# A minibinder against a pyridoxamine 5'-phosphate oxidase N-terminal domain-containing protein

The surface covered by the binder was built mainly from strands carrying aliphatic and aromatic side chains, with charged and polar residues nearby on the strands, loops and a stretch of helix. It belonged to a bacterial pyridoxamine 5'-phosphate oxidase N-terminal domain-containing protein.

Target sequence: MDLVKIKKFMVLATSKDNRVTARSVSCVVINSKIYFQTDRTFLKYEQIKSNPNVALCVDNFQIEGYAKIKGHPFAEENRNFIEVFKKVHNGSFNAYSHMENEVVIEIEPKFVTAWKYKNGRAFREFLDFRNGRAYRKYYDNSK

Starting binder, 63 residues: QDDYSDEEVAEIISSIVREFLRIVGSSSSSSSSSSSSSSAYRRMRRHALRVFRRRRKKKKKKK

Folding the sequences together gives this model.
Amino acid sequence: MDLVKIKKFMVLATSKDNRVTARSVSCVVINSKIYFQTDRTFLKYEQIKSNPNVALCVDNFQIEGYAKIKGHPFAEENRNFIEVFKKVHNGSFNAYSHMENEVVIEIEPKFVTAWKYKNGRAFREFLDFRNGRAYRKYYDNSK
Amino acid sequence: QDDYSDEEVAEIISSIVREFLRIVGSSSSSSSSSSSSSSAYRRMRRHALRVFRRRRKKKKKKK
Repeated sequence: MDLVKIKKFMVLATSKDNRVTARSVSCVVINSKIYFQTDRTFLKYEQIKSNPNVALCVDNFQIEGYAKIKGHPFAEENRNFIEVFKKVHNGSFNAYSHMENEVVIEIEPKFVTAWKYKNGRAFREFLDFRNGRAYRKYYDNSK
Repeated sequence: QDDYSDEEVAEIISSIVREFLRIVGSSSSSSSSSSSSSSAYRRMRRHALRVFRRRRKKKKKKK
């Protein structure tokens, strides 16, 4: 049974000075990068500004990424973002995208892993963009 | 782990990208609905392959 639902939210972990915090963010995926918008007065923004290394989690995926702060959601550089965001997160778009302190965050994946099962075997797949490596690790099922 | 062939690397990339897009779906400003998932898959796969080729070139010395 395939119970997969389209997931529009991911858990984002950010850090500064050994303080790690995490929360759900409304994401869109465009050209292999992950985007969301946030208020530049929020803790996650201050943490990203200090440390652009972040992590994302959704279902069986764990993603390490590098965050870049982009301009306001309606800035020219964010035209593609806002067109997609309006469609995918219409409620958040209507409520927040116009707000003065709103800013777009772009996350480039640097290391990706996912848990998978095939033929009764659990394994992980890895994409390591930092080192240009892709590989699998299999786990024994006590056999 | 550095010994994975180009074909094996491409297959793992395809596997990860396909699963990721199955979970989060494709997002695009274009209006093509029936081909959007296929296009997003091809773009993401190509991007990953390009990055991996760039890293392999970086390991090769010039001069």

In the starting design, the binder's first helix lay across the target's strands, from A134 and R136 past L127 and F61 to M10. A serine-rich loop led into the second helix, which met target S32 and the region from F129 to A134. Every structure and outcome here was predicted by computation, and no binding was measured. Each mutant carried one substitution and was compared with the working design, the best design up to that point.

## 1. I12->N

With I12->N in place, the binder was predicted to bind the target far worse. In the first helix, I12 had rested against target E125, A134, Y135 and R136, whereas the mutant could not be placed reliably on the target. Asparagine is close to isoleucine in size but polar, so the loss of hydrophobic packing was a likely cause. I12 was retained.

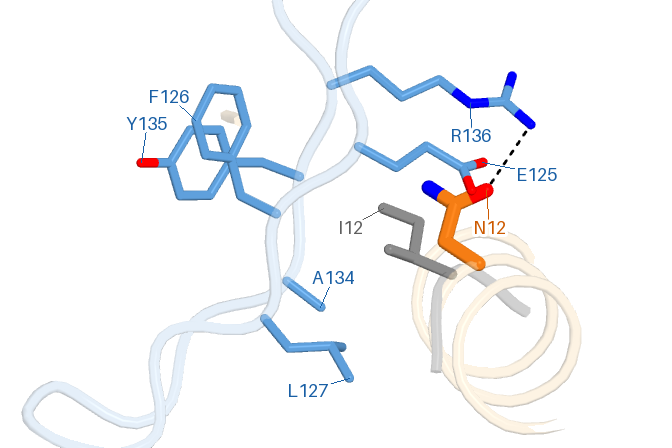
I12->N beside target E125, A134, Y135 and R136, with the old side chain in gray, the new one in orange and target residues in blue. Each close-up shows one of several predicted models, with close polar atoms joined by dashes; the description keeps to bonds found in a majority of the models.

## 2. M44->L

In summary, M44->L was a predicted setback. Both side chains at this second-helix position touched target S32, and the leucine mutant added a backbone hydrogen bond to it. Elsewhere, binder D2 lost its salt bridge to target R133, and binder S29 left target E83. Those losses may have contributed, but the local contacts did not explain the result. Methionine stayed.

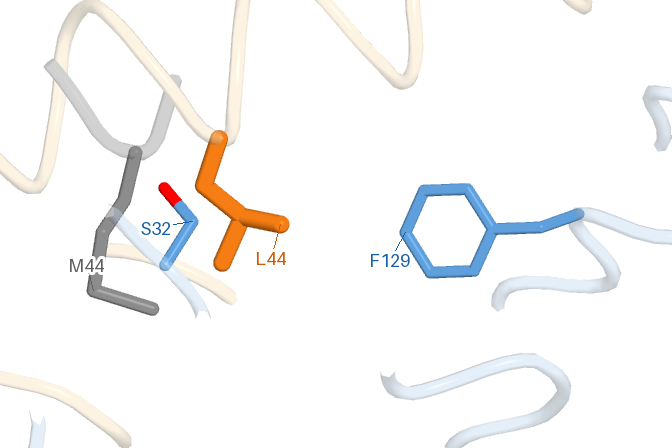
M44->L with target S32 and F129.

## 3. E19->Y

E19->Y destabilized the modelled complex. In the first helix, E19 had lain against target F61 and K116. Tyrosine kept both contacts, reached target A114 and formed a hydrogen bond to target N60. Among several shifts elsewhere, binder R55 lost its hydrogen bond to the backbone of target R130. Removing a negative charge beside the target's lysine may have cost more than the ring's extra contacts returned. The substitution was dropped.

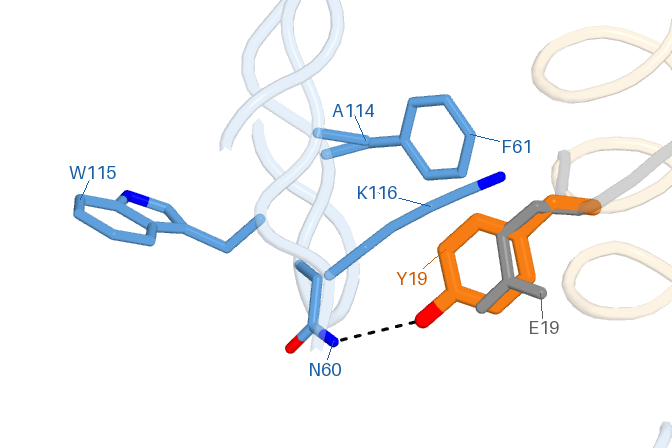
E19->Y with target N60, F61, A114 and K116.

## 4. F20->Y

For F20->Y, predicted binding deteriorated sharply relative to the working design. F20, in the first helix, had occupied a hydrophobic pocket lined by target M10, V29, I34, F61 and I63. The tyrosine mutant gave no dependable binding arrangement. Since the two side chains differ only by a hydroxyl, the pocket probably lacked either the room or a hydrogen-bonding partner for that group. F20 was kept.

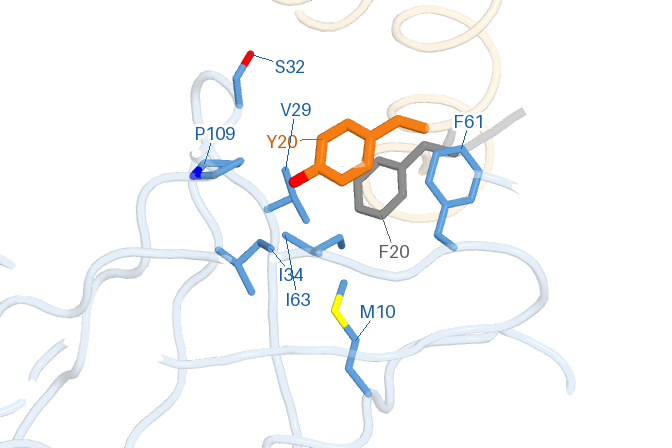
F20->Y among target M10, V29, I34, F61 and I63.

## 5. Q1->D

Changing the binder by Q1->D had essentially no net effect on computed binding. Neither residue at the N-terminus made lasting contact with the target, so the new charge apparently had no partner. The contact between binder S29 and target E83 disappeared here too, suggesting that it mattered little. The working design was unchanged.

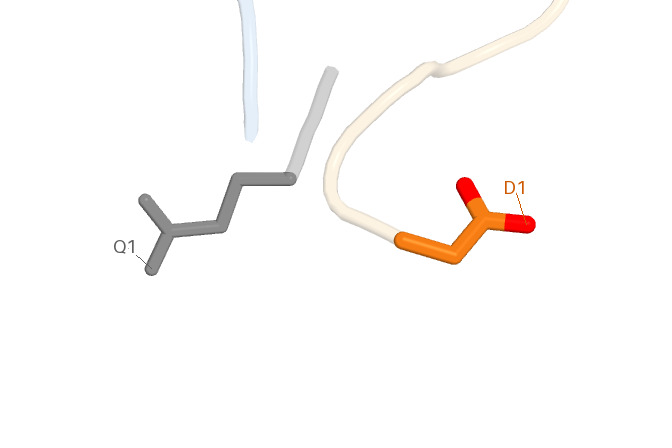
Q1->D, with the old binder laid onto the new pose and no target residue near enough to be drawn.

## 6. F52->I

Under F52->I, predicted affinity for the target went up. In the second helix, F52 had spread over target L127, D128, F129, G132, R133 and A134. Isoleucine kept most of that footprint but gave up target D128 and A134, and binder S29 again left target E83. The smaller, branched side chain may have fitted more comfortably against this turn in the target's chain, although the contacts alone did not account for the gain. This mutant became the working design.

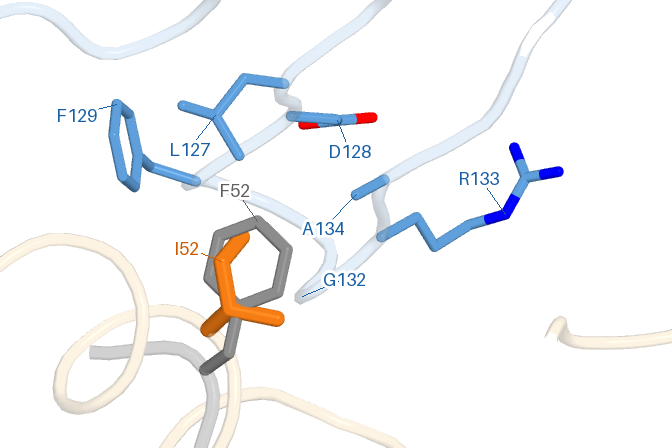
F52->I with target L127, D128, F129, G132, R133 and A134.

## 7. I12->R

With I12->R in place, the binder was expected to bind much worse. Packing against target A134, Y135 and R136 gave way to a salt bridge with target E125, which also brought the arginine near the positive charge of target K116. The binder shifted: its S15 lost hydrogen bonds to target K116, and its Y4 lost one to the backbone of target R136, although its E19 gained a salt bridge to target K116. Together with the asparagine mutant, this suggested that position 12 needed nonpolar packing that ion pairs could not replace. Isoleucine stayed.

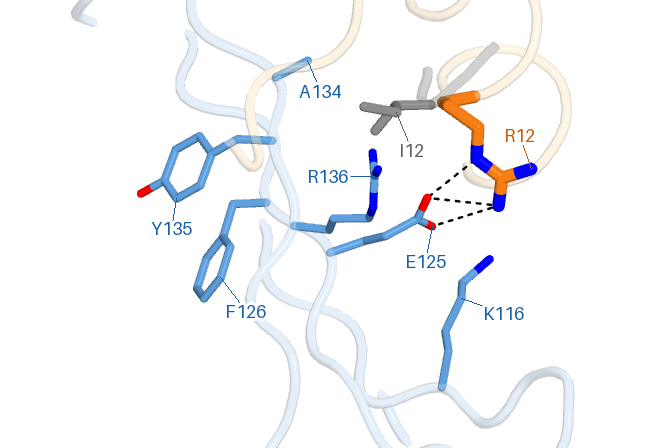
I12->R with target K116, E125, A134, Y135 and R136.

## 8. R55->Q

R55->Q amounted to a neutral change in the prediction. In the working design, this second-helix arginine touched target G132 and donated a hydrogen bond to the backbone of target F129. Glutamine kept only the G132 contact. The hydrogen bond therefore seemed to contribute little, as is common where water can take over. The substitution was not carried forward.

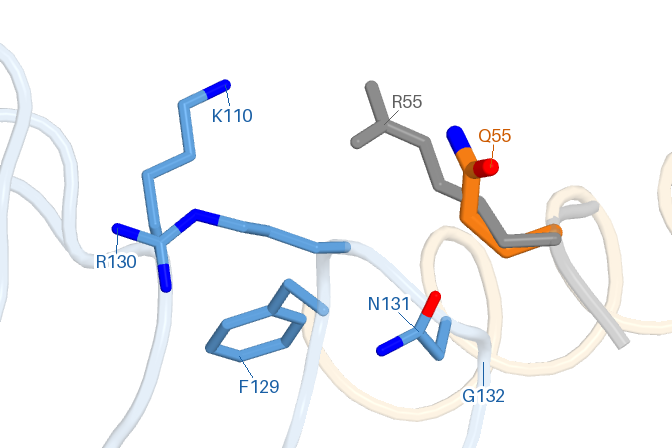
R55->Q with target F129, R130, N131 and G132.

## 9. V24->M

V24->M left the computed stability of the complex about unchanged. Near the end of the first helix, valine had touched target V58, and the longer methionine also reached target K7, M10 and V29. Elsewhere, binder E19 gained a hydrogen bond to target N60, while binder K59 approached the like-charged target R133. The cost of ordering a flexible side chain may have offset the added packing. V24 remained.

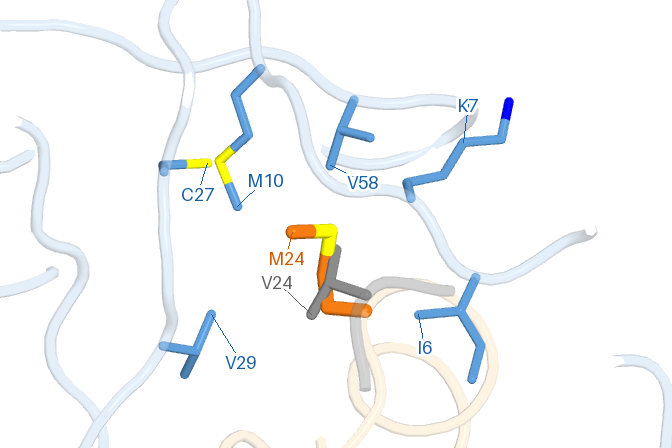
V24->M with target K7, M10, V29 and V58.

## 10. D3->E

For D3->E, predicted binding stayed roughly level with that of the working design. Neither acid in the binder's N-terminal loop held a persistent contact with the target in this comparison. Keeping the charge and adding one methylene group presumably changed little at such a loosely engaged position. D3 was retained.

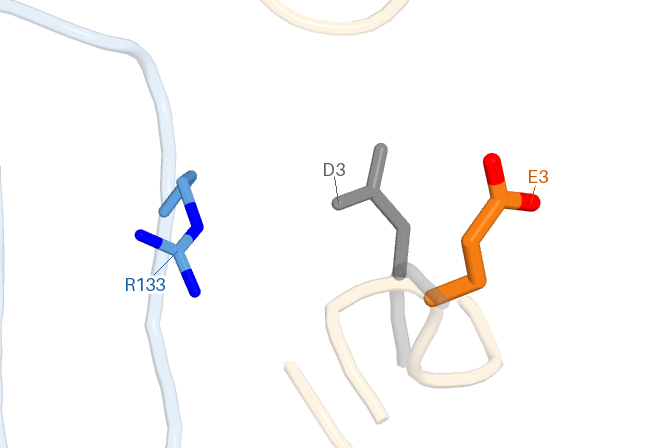
D3->E with target R133.

## 11. I16->F

When the binder was changed by I16->F, a large impairment of modelled binding followed. In the middle of the first helix, I16 had fitted against target F61, E125, F126 and L127. Phenylalanine lost target F126 and extended to target V112, T113 and A114. Neighboring binder I13 came away from target L127, while binder K59 gained a hydrogen bond to the backbone of target N131. The ring was probably too bulky for the helix to seat properly, despite its wider reach. I16 was kept.

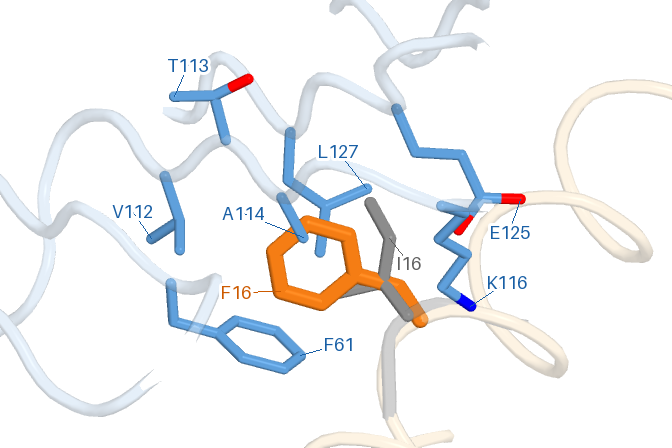
I16->F with target F61, V112, T113, A114, E125 and L127.

## 12. A48->L

Under A48->L, computed affinity went down. Alanine and leucine at this second-helix position both met target F129, so the added bulk found no new partner. Binder K59 also moved near the positive charge of target R133. A small side chain may have let the helix lie closer to the target's ring, though the contacts did not establish this. Alanine stayed.

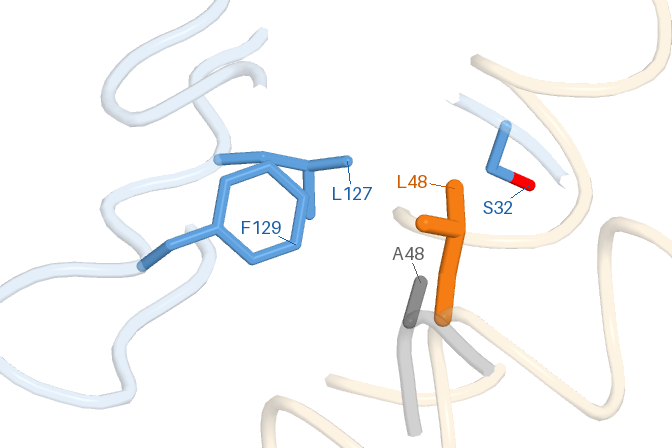
A48->L with target S32, L127 and F129.

## 13. K59->R

With K59->R in place, the binder was predicted to bind the target better. Lysine, late in the second helix, had made no sustained contact. Arginine formed hydrogen bonds to the backbone of target N131 and G132 and lay against target R133. Its flat guanidinium group can donate several hydrogen bonds and stack against another arginine, which plausibly outweighed the repulsion between like charges. The substitution joined F52->I in the working design.

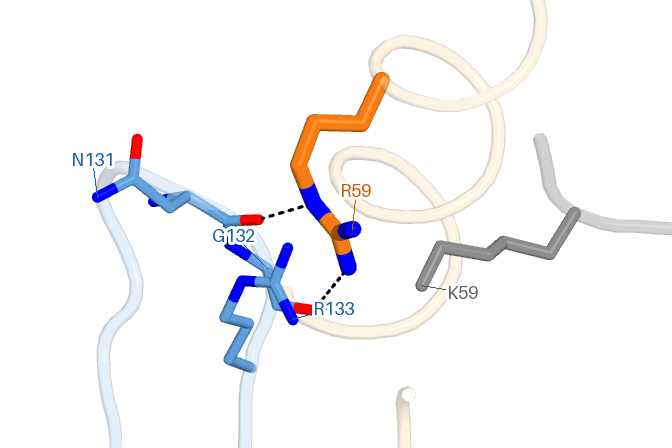
K59->R with target N131, G132 and R133, the old binder laid onto the new pose.

## 14. R56->S

In summary, R56->S was predicted to be neutral. This second-helix arginine had only grazed target G132. Serine sat against that glycine, and binder R59 gained contact with target N131. The long charged side chain thus appeared dispensable, but the closer fit brought no clear benefit. The working design kept R56.

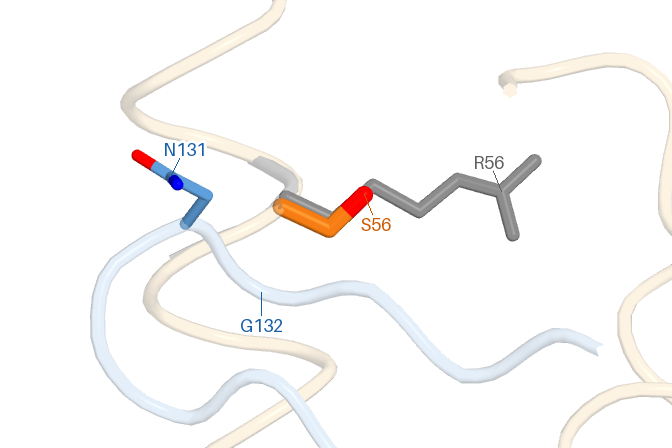
R56->S with target N131 and G132.

## 15. F20->L

F20->L destabilized the predicted complex. Phenylalanine had reached target M10, V29, F61 and I63, of which leucine retained only F61. Binder I16 also lost contact with target F61, although binder I52 gained contact with target L127. Leucine probably underfilled the pocket. Read alongside the tyrosine mutant, this pointed to a need for both aromatic bulk and a nonpolar tip. F20 remained.

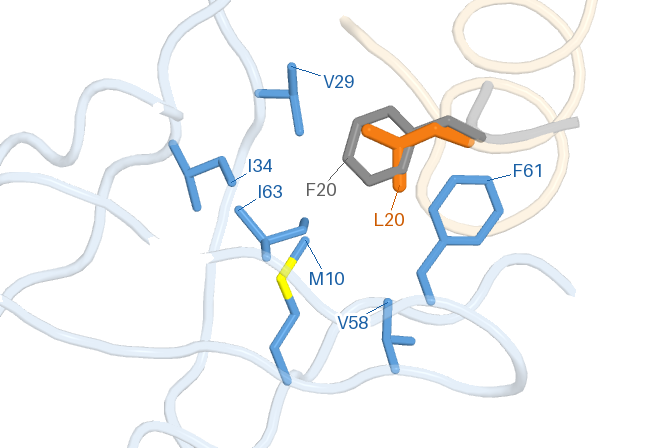
F20->L among target M10, V29, F61 and I63.

## 16. E19->I

For E19->I, modelled binding deteriorated relative to the working design. Isoleucine still touched target F61 and K116, but contacts along the helix rearranged. Binder S15 lost its backbone hydrogen bond to target K116, binder F20 left target I63, and binder I23 traded packing on target K7 for V58, while binder I12 gained target E125. As with tyrosine, losing the acid near the target's lysine was a plausible cause. Glutamate was retained.

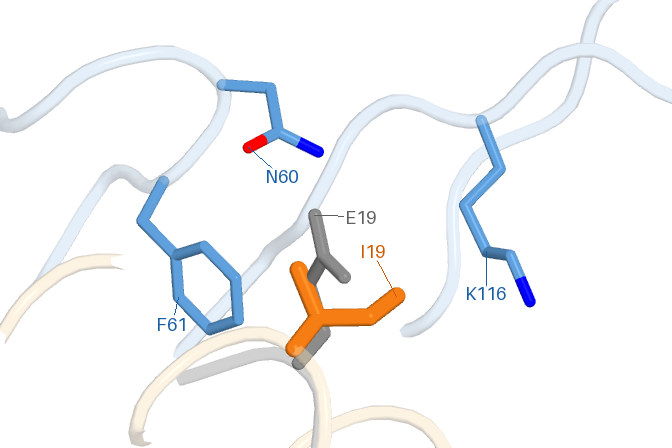
E19->I with target N60, F61 and K116.

## 17. R22->I

Changing the binder by R22->I impaired predicted binding. From the first helix, arginine had brushed target D2, V4 and I6, whereas isoleucine only skimmed I6. Binder E19 gained a hydrogen bond to target N60 and a salt bridge to target K116, without making up the difference. A loose attraction to target D2 may have been lost, but such faint contacts left the cause uncertain. R22 stayed.

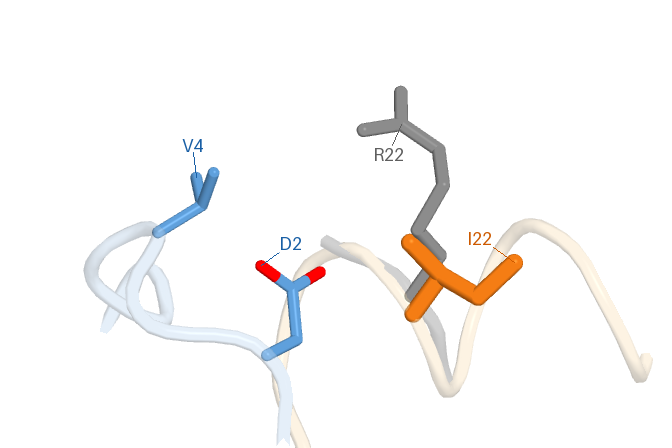
R22->I with target D2 and V4.

## The final design

The best design carried F52->I and K59->R, both in the second helix. It was predicted to bind far better than the starting design, and its interface was modelled with confidence.

Final sequence: QDDYSDEEVAEIISSIVREFLRIVGSSSSSSSSSSSSSSAYRRMRRHALRVIRRRRKKRKKKK

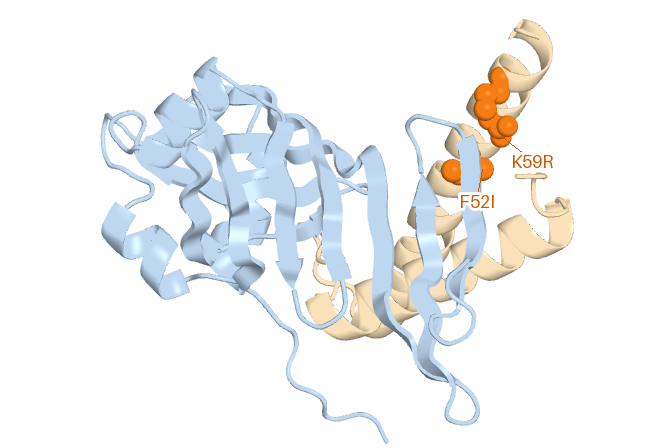
The whole final complex, with the target in pale blue, the binder in pale orange and the side chains changed by F52->I and K59->R as orange spheres.

## What this target wanted from a binder

The predictions favored a closely fitted hydrophobic face on the binder's first helix: isoleucine at 12 against target A134 to R136, isoleucine at 16 against target F61 and L127, and phenylalanine at 20 in the pocket around target M10, V29 and I63. Beside that face, they preferred glutamate at 19, near target K116, to either uncharged replacement, and arginine at 22 to isoleucine.

On the second helix, they favored methionine at 44 and alanine at 48 over leucine, isoleucine at 52 over phenylalanine, and an arginine at 59 able to hydrogen bond to the backbone of target N131 and G132. Binder positions 1, 3, 24, 55 and 56 each tolerated the one substitution tried.

The changes most to be avoided, by these predictions, were a polar or charged residue at 12, a bulky ring at 16 and a hydroxyl on the ring at 20, followed at lower cost by changes such as shrinking 20 to leucine. Additional contacts were an unreliable guide to predicted affinity, which seemed to depend more on matching each side chain's size and polarity to its site.